Mutating a minibinder against a carrier domain-containing protein from Lentisphaerota

Target sequence: MENPTADQVKAWLLEEISAITGTDAKLIDPSHSLSQNGISSMGFVELLIGISREFKIELLNSELSASDVASIDAFAAKIARTGS

Starting binder sequence: SRVERYLRLIREYAKNENAREVLEILVETAKKKGAEEAFEEAGEKVAKSSNAILLGIFLDFLRDFLEEVAEEVGDEEEGNEIAIEELEEILEQ

Predicted complex (target, then binder):
Amino acid sequence: MENPTADQVKAWLLEEISAITGTDAKLIDPSHSLSQNGISSMGFVELLIGISREFKIELLNSELSASDVASIDAFAAKIARTGS
Amino acid sequence: SRVERYLRLIREYAKNENAREVLEILVETAKKKGAEEAFEEAGEKVAKSSNAILLGIFLDFLRDFLEEVAEEVGDEEEGNEIAIEELEEILEQ
């Protein structure tokens, strides 16, 4: 996906987190962090690999702050800014 | 197995230069000083990185990998040695 909006990234993240955790996407709270939504270290790494492939970015090479991962909403915005 | 799943994910991440550098520090230090010191030294390197958050998560993931191997083996010291050998093999590729 090229030039995604934050809303498009958020929708993709919620579905991917749902697949990783087995949790209904509607139960995932986007105002909370991945950790607060119960994502393990392995799940987080799996998600980062998926982000790299879906959005063609390398977040490990980018500058990323604590606020960027404070919520799924913030993370989606960071990914959208990085992919554009 | 879960160990094999960890190894697949580590191989994928070792392609990234920043993640690979963290892994190199961890393995080198663990062989000389043991796993506890290795995570301390790798953690200090990560804390100075421009992407400390995601590299820190990678370190947490690697710590969980060592714990998983130790649990499967039933011995922390032997498990750590096996896990570090596996990480070293990944770096040699």

Every structure and outcome described here came from a structure prediction model, and no binding was measured.

1. The first mutant combined L9F and D64E in the starting design, which served as the initial reference. In the binder's first helix, L9 lay against target M42 and E46; in its fourth, D64 hydrogen-bonded to target S41. Predicted affinity decreased sharply. F9 added contacts with target V45 and I49, and E64 kept the hydrogen bond, so the contacts did not explain the drop. Either larger side chain may have fitted poorly.

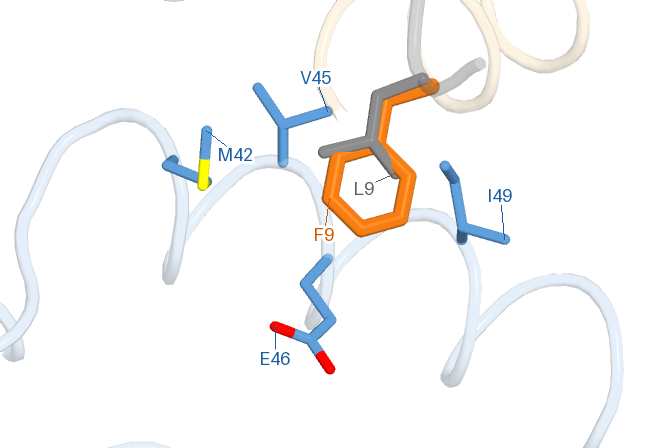
Binder mutation L9F beside target M42, V45, E46 and I49, with the old side chain gray, the new one orange and target residues blue. These views use one predicted model apiece and draw its polar contacts as dashes; the text goes by what most predictions agree on, which may be fewer bonds.

2. S50K lengthened a binder loop residue that only grazed target S62, E63 and L64. The calculation neither favored nor disfavored it. The lysine stayed at the same fringe, forming no salt bridge with E63 despite their opposite charges.

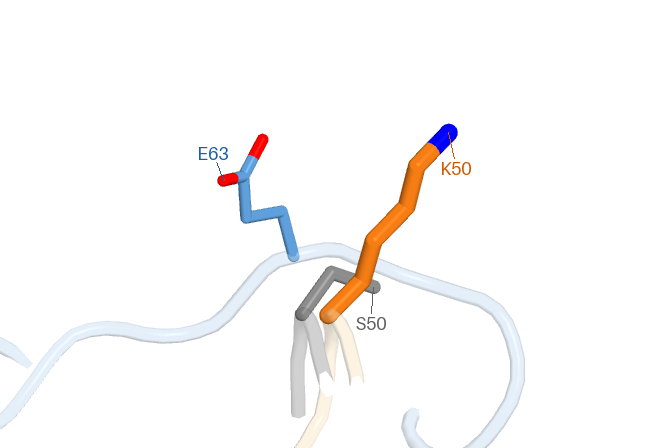
Binder mutation S50K near target E63.

3. R2S and E12Q both altered the binder's first helix. R2 had brushed target M42, while E12 rested on target I49 and formed a salt bridge with R53. Predicted affinity was essentially unchanged. S2 made no lasting contact, and Q12 kept I49 but gave up the salt bridge. That charge pair therefore seemed dispensable, as solvent-exposed ones often are.

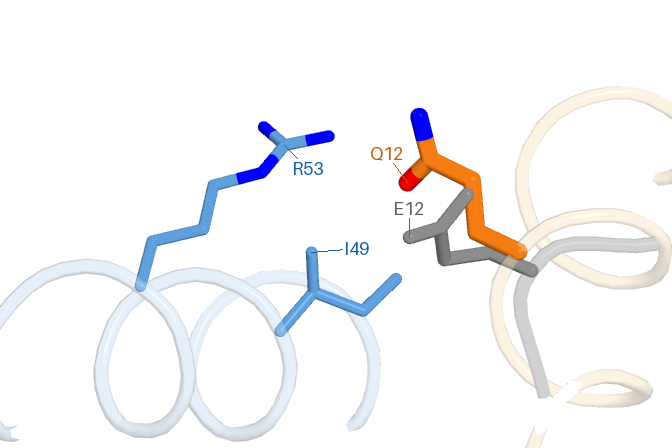
Binder mutation E12Q with target I49 and R53.

4. A19L enlarged a residue in the binder's second helix that had made slight contact with target L60. The mutant was about as likely to bind as the reference, by the model. L19 found no stable partner on the target. Elsewhere, binder Y13 gained hydrogen bonds to the backbone of target L48 and I49, and binder F58 met target V45, but these additions brought no net benefit.

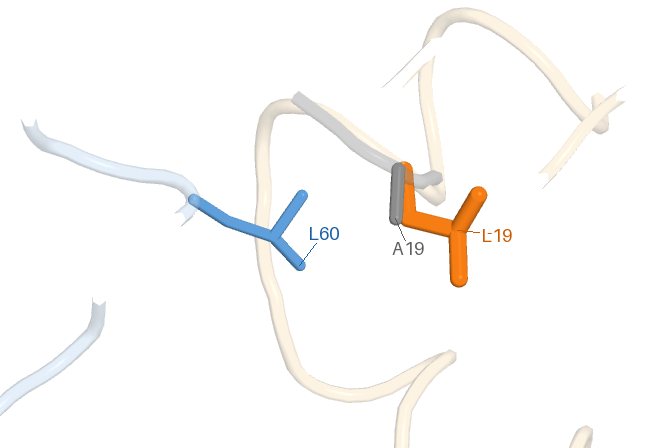
Binder mutation A19L near target L60.

5. F61Y added a hydroxyl to a ring in the binder's fourth helix that sat against target S41, M42 and V45. This was computed to be highly unfavorable. The model could not place the mutant with confidence, so no new contacts could be read. A plausible cause was that this largely nonpolar patch offered the hydroxyl too little room or no hydrogen-bonding partner.

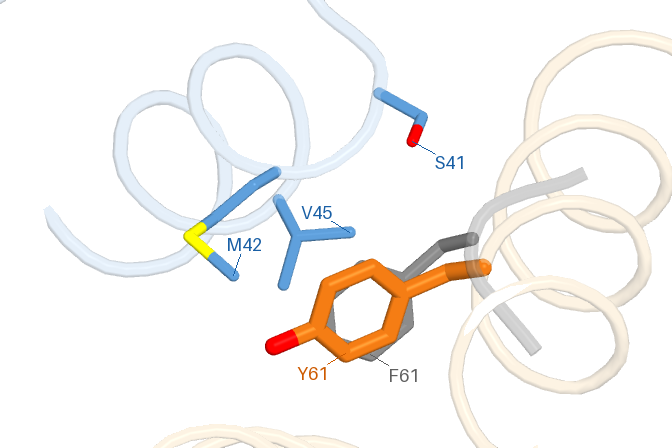
Binder mutation F61Y with target S41, M42 and V45.

6. N16Q extended a binder loop residue that touched target L60 and hydrogen-bonded to target N61. The result was a poorer predicted binder. Q16 retained L60 but lost the hydrogen bond. The extra methylene probably moved the amide out of register without supplying another interaction.

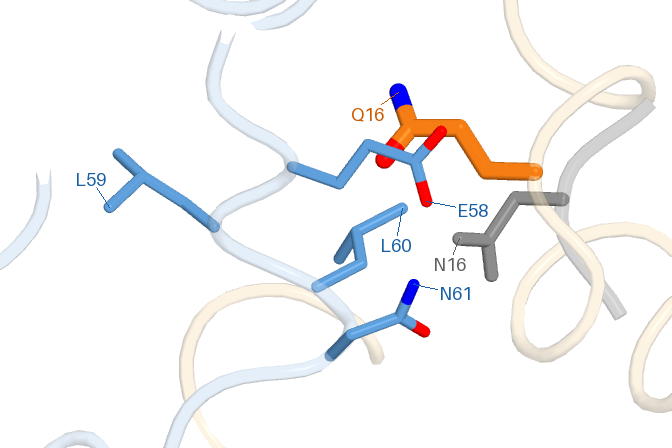
Binder mutation N16Q beside target E58, L59, L60 and N61.

7. L54F and D64S were made together in the binder's fourth helix. L54 had nestled among target F44, L48, L59, L60 and L64, and D64 supplied the hydrogen bond to target S41. The calculation disfavored the pair. F54 lost F44, and S64 scarcely reached S41. Binder N18 and N51 also lost hydrogen bonds to the backbone of target L60 and L59, respectively. The rigid ring may have displaced its neighbors, though its effect could not be separated from that of D64S.

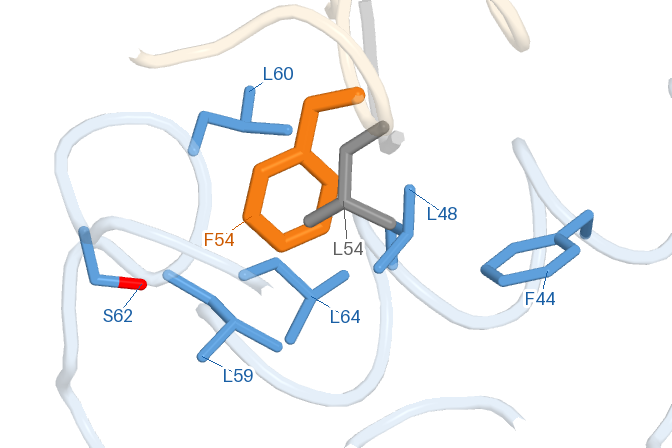
Binder mutation L54F among target F44, L48, L59, L60, S62 and L64.

8. I57F and F61L traded an aromatic ring between successive turns of the binder's fourth helix. I57 had leaned on target F44, and F61 on target S41, M42 and V45. Predicted affinity decreased. F57 reached nothing beyond F44, L61 lost S41, and binder N18 and L55 lost contacts with target L60. Leucine may have covered the patch less fully than phenylalanine, although either mutation could have been responsible.

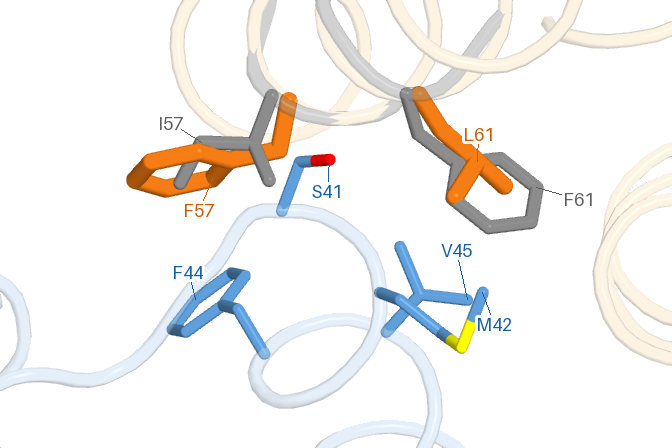
Binder mutations F61L and I57F with target S41, M42, F44 and V45.

9. S50K returned, this time with I57W. In the reference, binder S50 skimmed target S62, E63 and L64, and I57 contacted only target F44. This mutant was a better predicted binder and became the reference. K50 remained peripheral, whereas W57 spanned target L34, F44 and V69, and binder L9 picked up target I49. Since S50K alone had been neutral, the tryptophan probably drove the gain, its broad ring covering nonpolar surface that isoleucine had not reached.

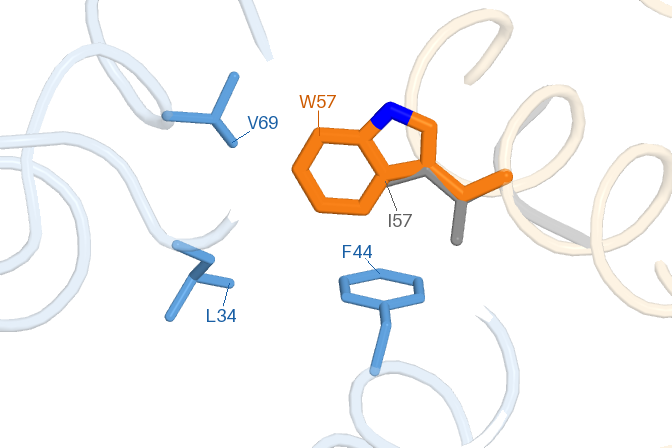
Binder mutation I57W with target L34, F44 and V69.

10. E12D and F61Y were next introduced into the new reference. Binder E12 contacted target I49 and paired with R53, while F61 covered target S41, M42 and V45. By the model, the mutant was far less likely to bind. The shorter D12 kept I49 but lost the salt bridge. Y61 retained the old ring's partners, but other contacts disappeared, including the hydrogen bond from binder N18 to target N61. The third and fifth mutants pointed to the tyrosine as the likelier cause.

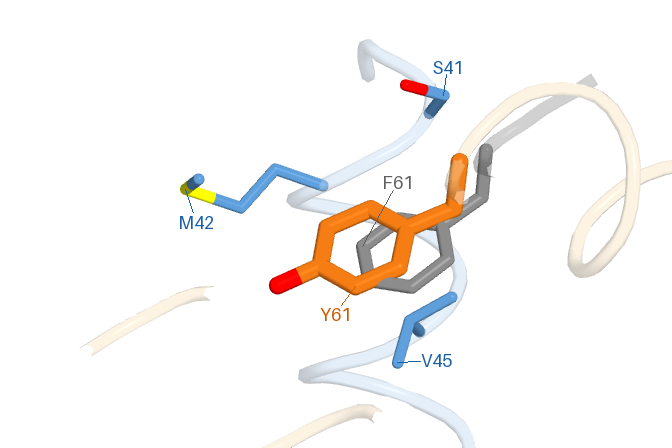
Binder mutation F61Y against target S41, M42 and V45.

11. R2L put a nonpolar side chain near the binder's N-terminus, where arginine had only just reached target M42. Predicted affinity stayed about level, and the reference was kept. L2 settled against M42, and binder K50 came to rest on target E63. Both contacts lay at the rim of the interface, where they apparently counted for little.

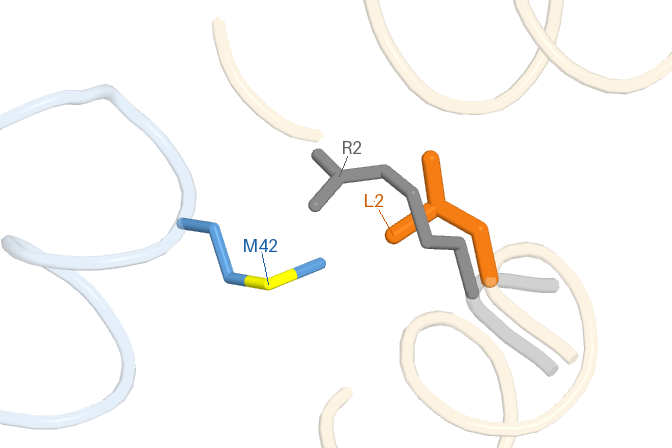
Binder mutation R2L beside target M42.

12. N16Q was paired with I53K. Binder N16 touched target L60 and hydrogen-bonded to N61, while I53, in the fourth helix, lay across target S65, A66 and V69. The combination was strongly disfavored by the calculation. Q16 again lost the hydrogen bond, and K53 held on to V69 alone. N16Q had already been unfavorable by itself, and placing a charge against a mostly nonpolar surface probably added to the cost.

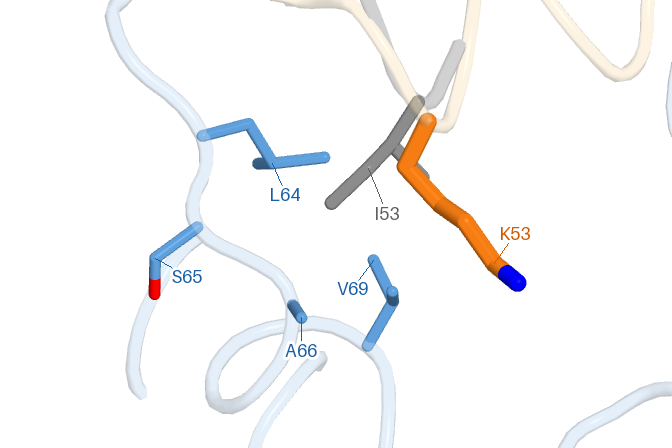
Binder mutation I53K with target L64, S65, A66 and V69.

13. L54A and E67K changed the binder's fourth helix. L54 was surrounded by target F44, L48, L59, L60 and L64, whereas E67 had no consistent target contact. Predicted affinity increased, and both mutations were carried into a new reference. A54 touched only L60, and K67 stayed clear of the target. Binder N51 gained a hydrogen bond to the backbone of target N61, and binder Y13 gained one to the backbone of target V45, although W57 lost target L34. A smaller residue at 54 may have relieved crowding, consistent with the L54F mutant. Lysine might also have suited the acidic target from a distance, and neither mutation was tested alone.

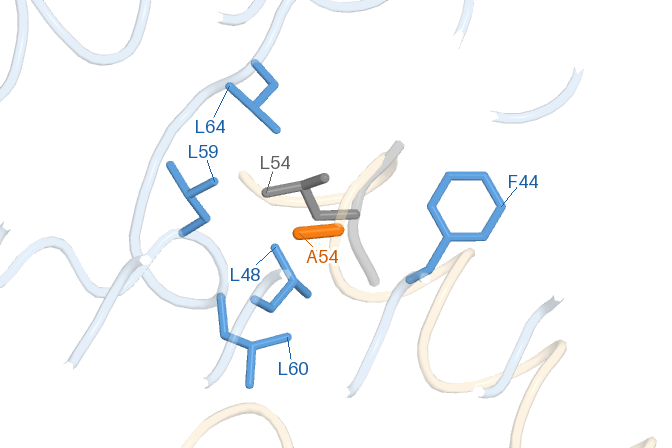
Binder mutation L54A among target F44, L48, L59, L60 and L64.

14. Y13M replaced a ring in the binder's first helix that contacted target V45, L48, I49 and L60 and hydrogen-bonded to the V45 backbone. It was computed to be favorable, and the mutant took over as the reference. M13 kept V45, I49 and L60 but gave up L48 and the hydrogen bond, while binder L9 shifted from target V45 to I49. Flexible methionine may have fitted this nonpolar surface more easily than a rigid ring with a polar tip.

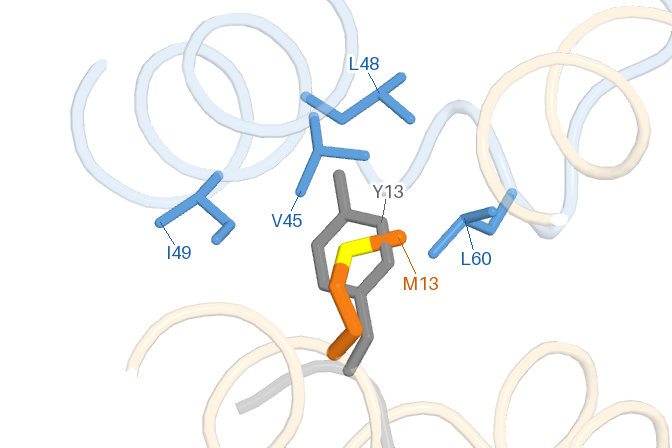
Binder mutation Y13M with target V45, L48, I49 and L60.

15. K31F and E36K altered the binder's second and third helices, at positions with no regular target contact. The mutant was neither a better nor a poorer predicted binder, so neither mutation was kept. Both new side chains also stayed away from the target, which probably explained the lack of effect.

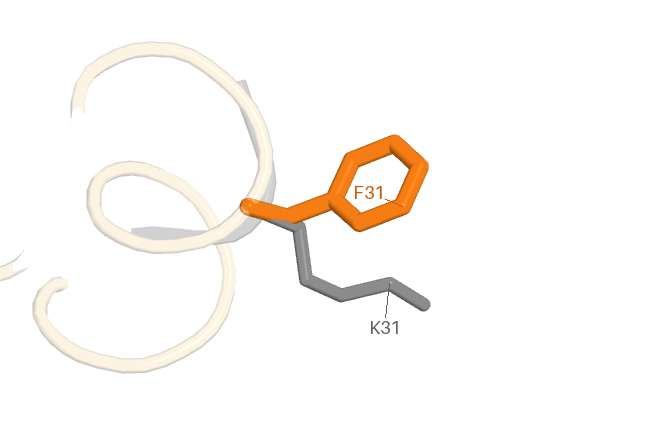
Binder mutation K31F, with no target residue near enough to be drawn.

16. N16R placed a long, positive side chain in the binder loop, where asparagine touched target L60 and hydrogen-bonded to N61. The calculation showed no clear preference, and the reference stood. R16 kept L60 and exchanged the N61 bond for a hydrogen bond to target S52 and a salt bridge with E58. Unlike glutamine, arginine found replacement partners, which may have offset the loss.

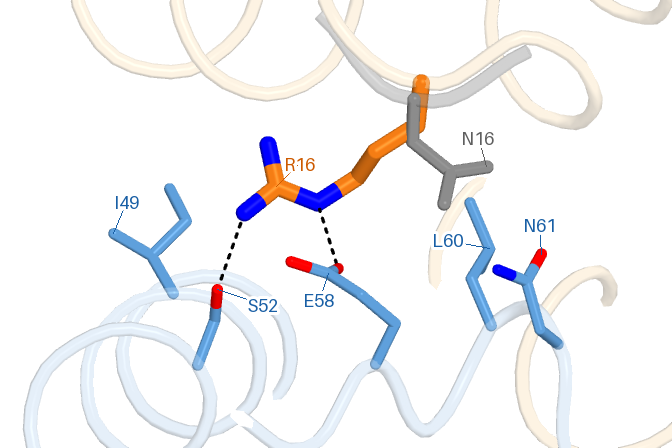
Binder mutation N16R with target I49, S52, E58, L60 and N61.

The best design overall was the fourteenth mutant, carrying Y13M, S50K, L54A, I57W and E67K. It was a far better predicted binder than the starting design, and its interface was modelled with confidence.

Final binder sequence: SRVERYLRLIREMAKNENAREVLEILVETAKKKGAEEAFEEAGEKVAKSKNAIALGWFLDFLRDFLKEVAEEVGDEEEGNEIAIEELEEILEQ

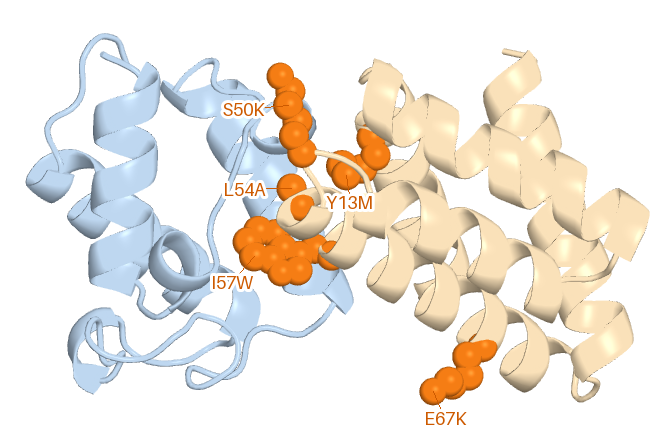
The final complex, with the target pale blue, the binder pale orange and the side chains that differ from the start shown as orange spheres.

The predictions favored a nonpolar core built from the binder's first and fourth helices. Tryptophan suited position 57, contacting target F44, L48, L64, V69 and F75 in the final model, with a small alanine nearby at 54 against target L60. Phenylalanine was preferred at 61, over target S41, M42 and V45, and flexible methionine at 13, over target V45, I49 and L60. Aliphatic side chains completed the core, with binder L9 on target M42, E46 and I49, and binder I53 on target L64, S65 and V69.

Around this core, the favored design kept short polar side chains: binder N16, N18 and N51 at target L60 and N61, and binder D64 at target S41. The salt bridge to target R53 and extra rim contacts appeared to matter little. The clearest things to avoid, by the model, were tyrosine at binder position 61 and glutamine at 16. Phenylalanine at 9 or 54, lysine at 53, leucine at 61 and replacements for D64 were also suspect, although each was seen only alongside another mutation.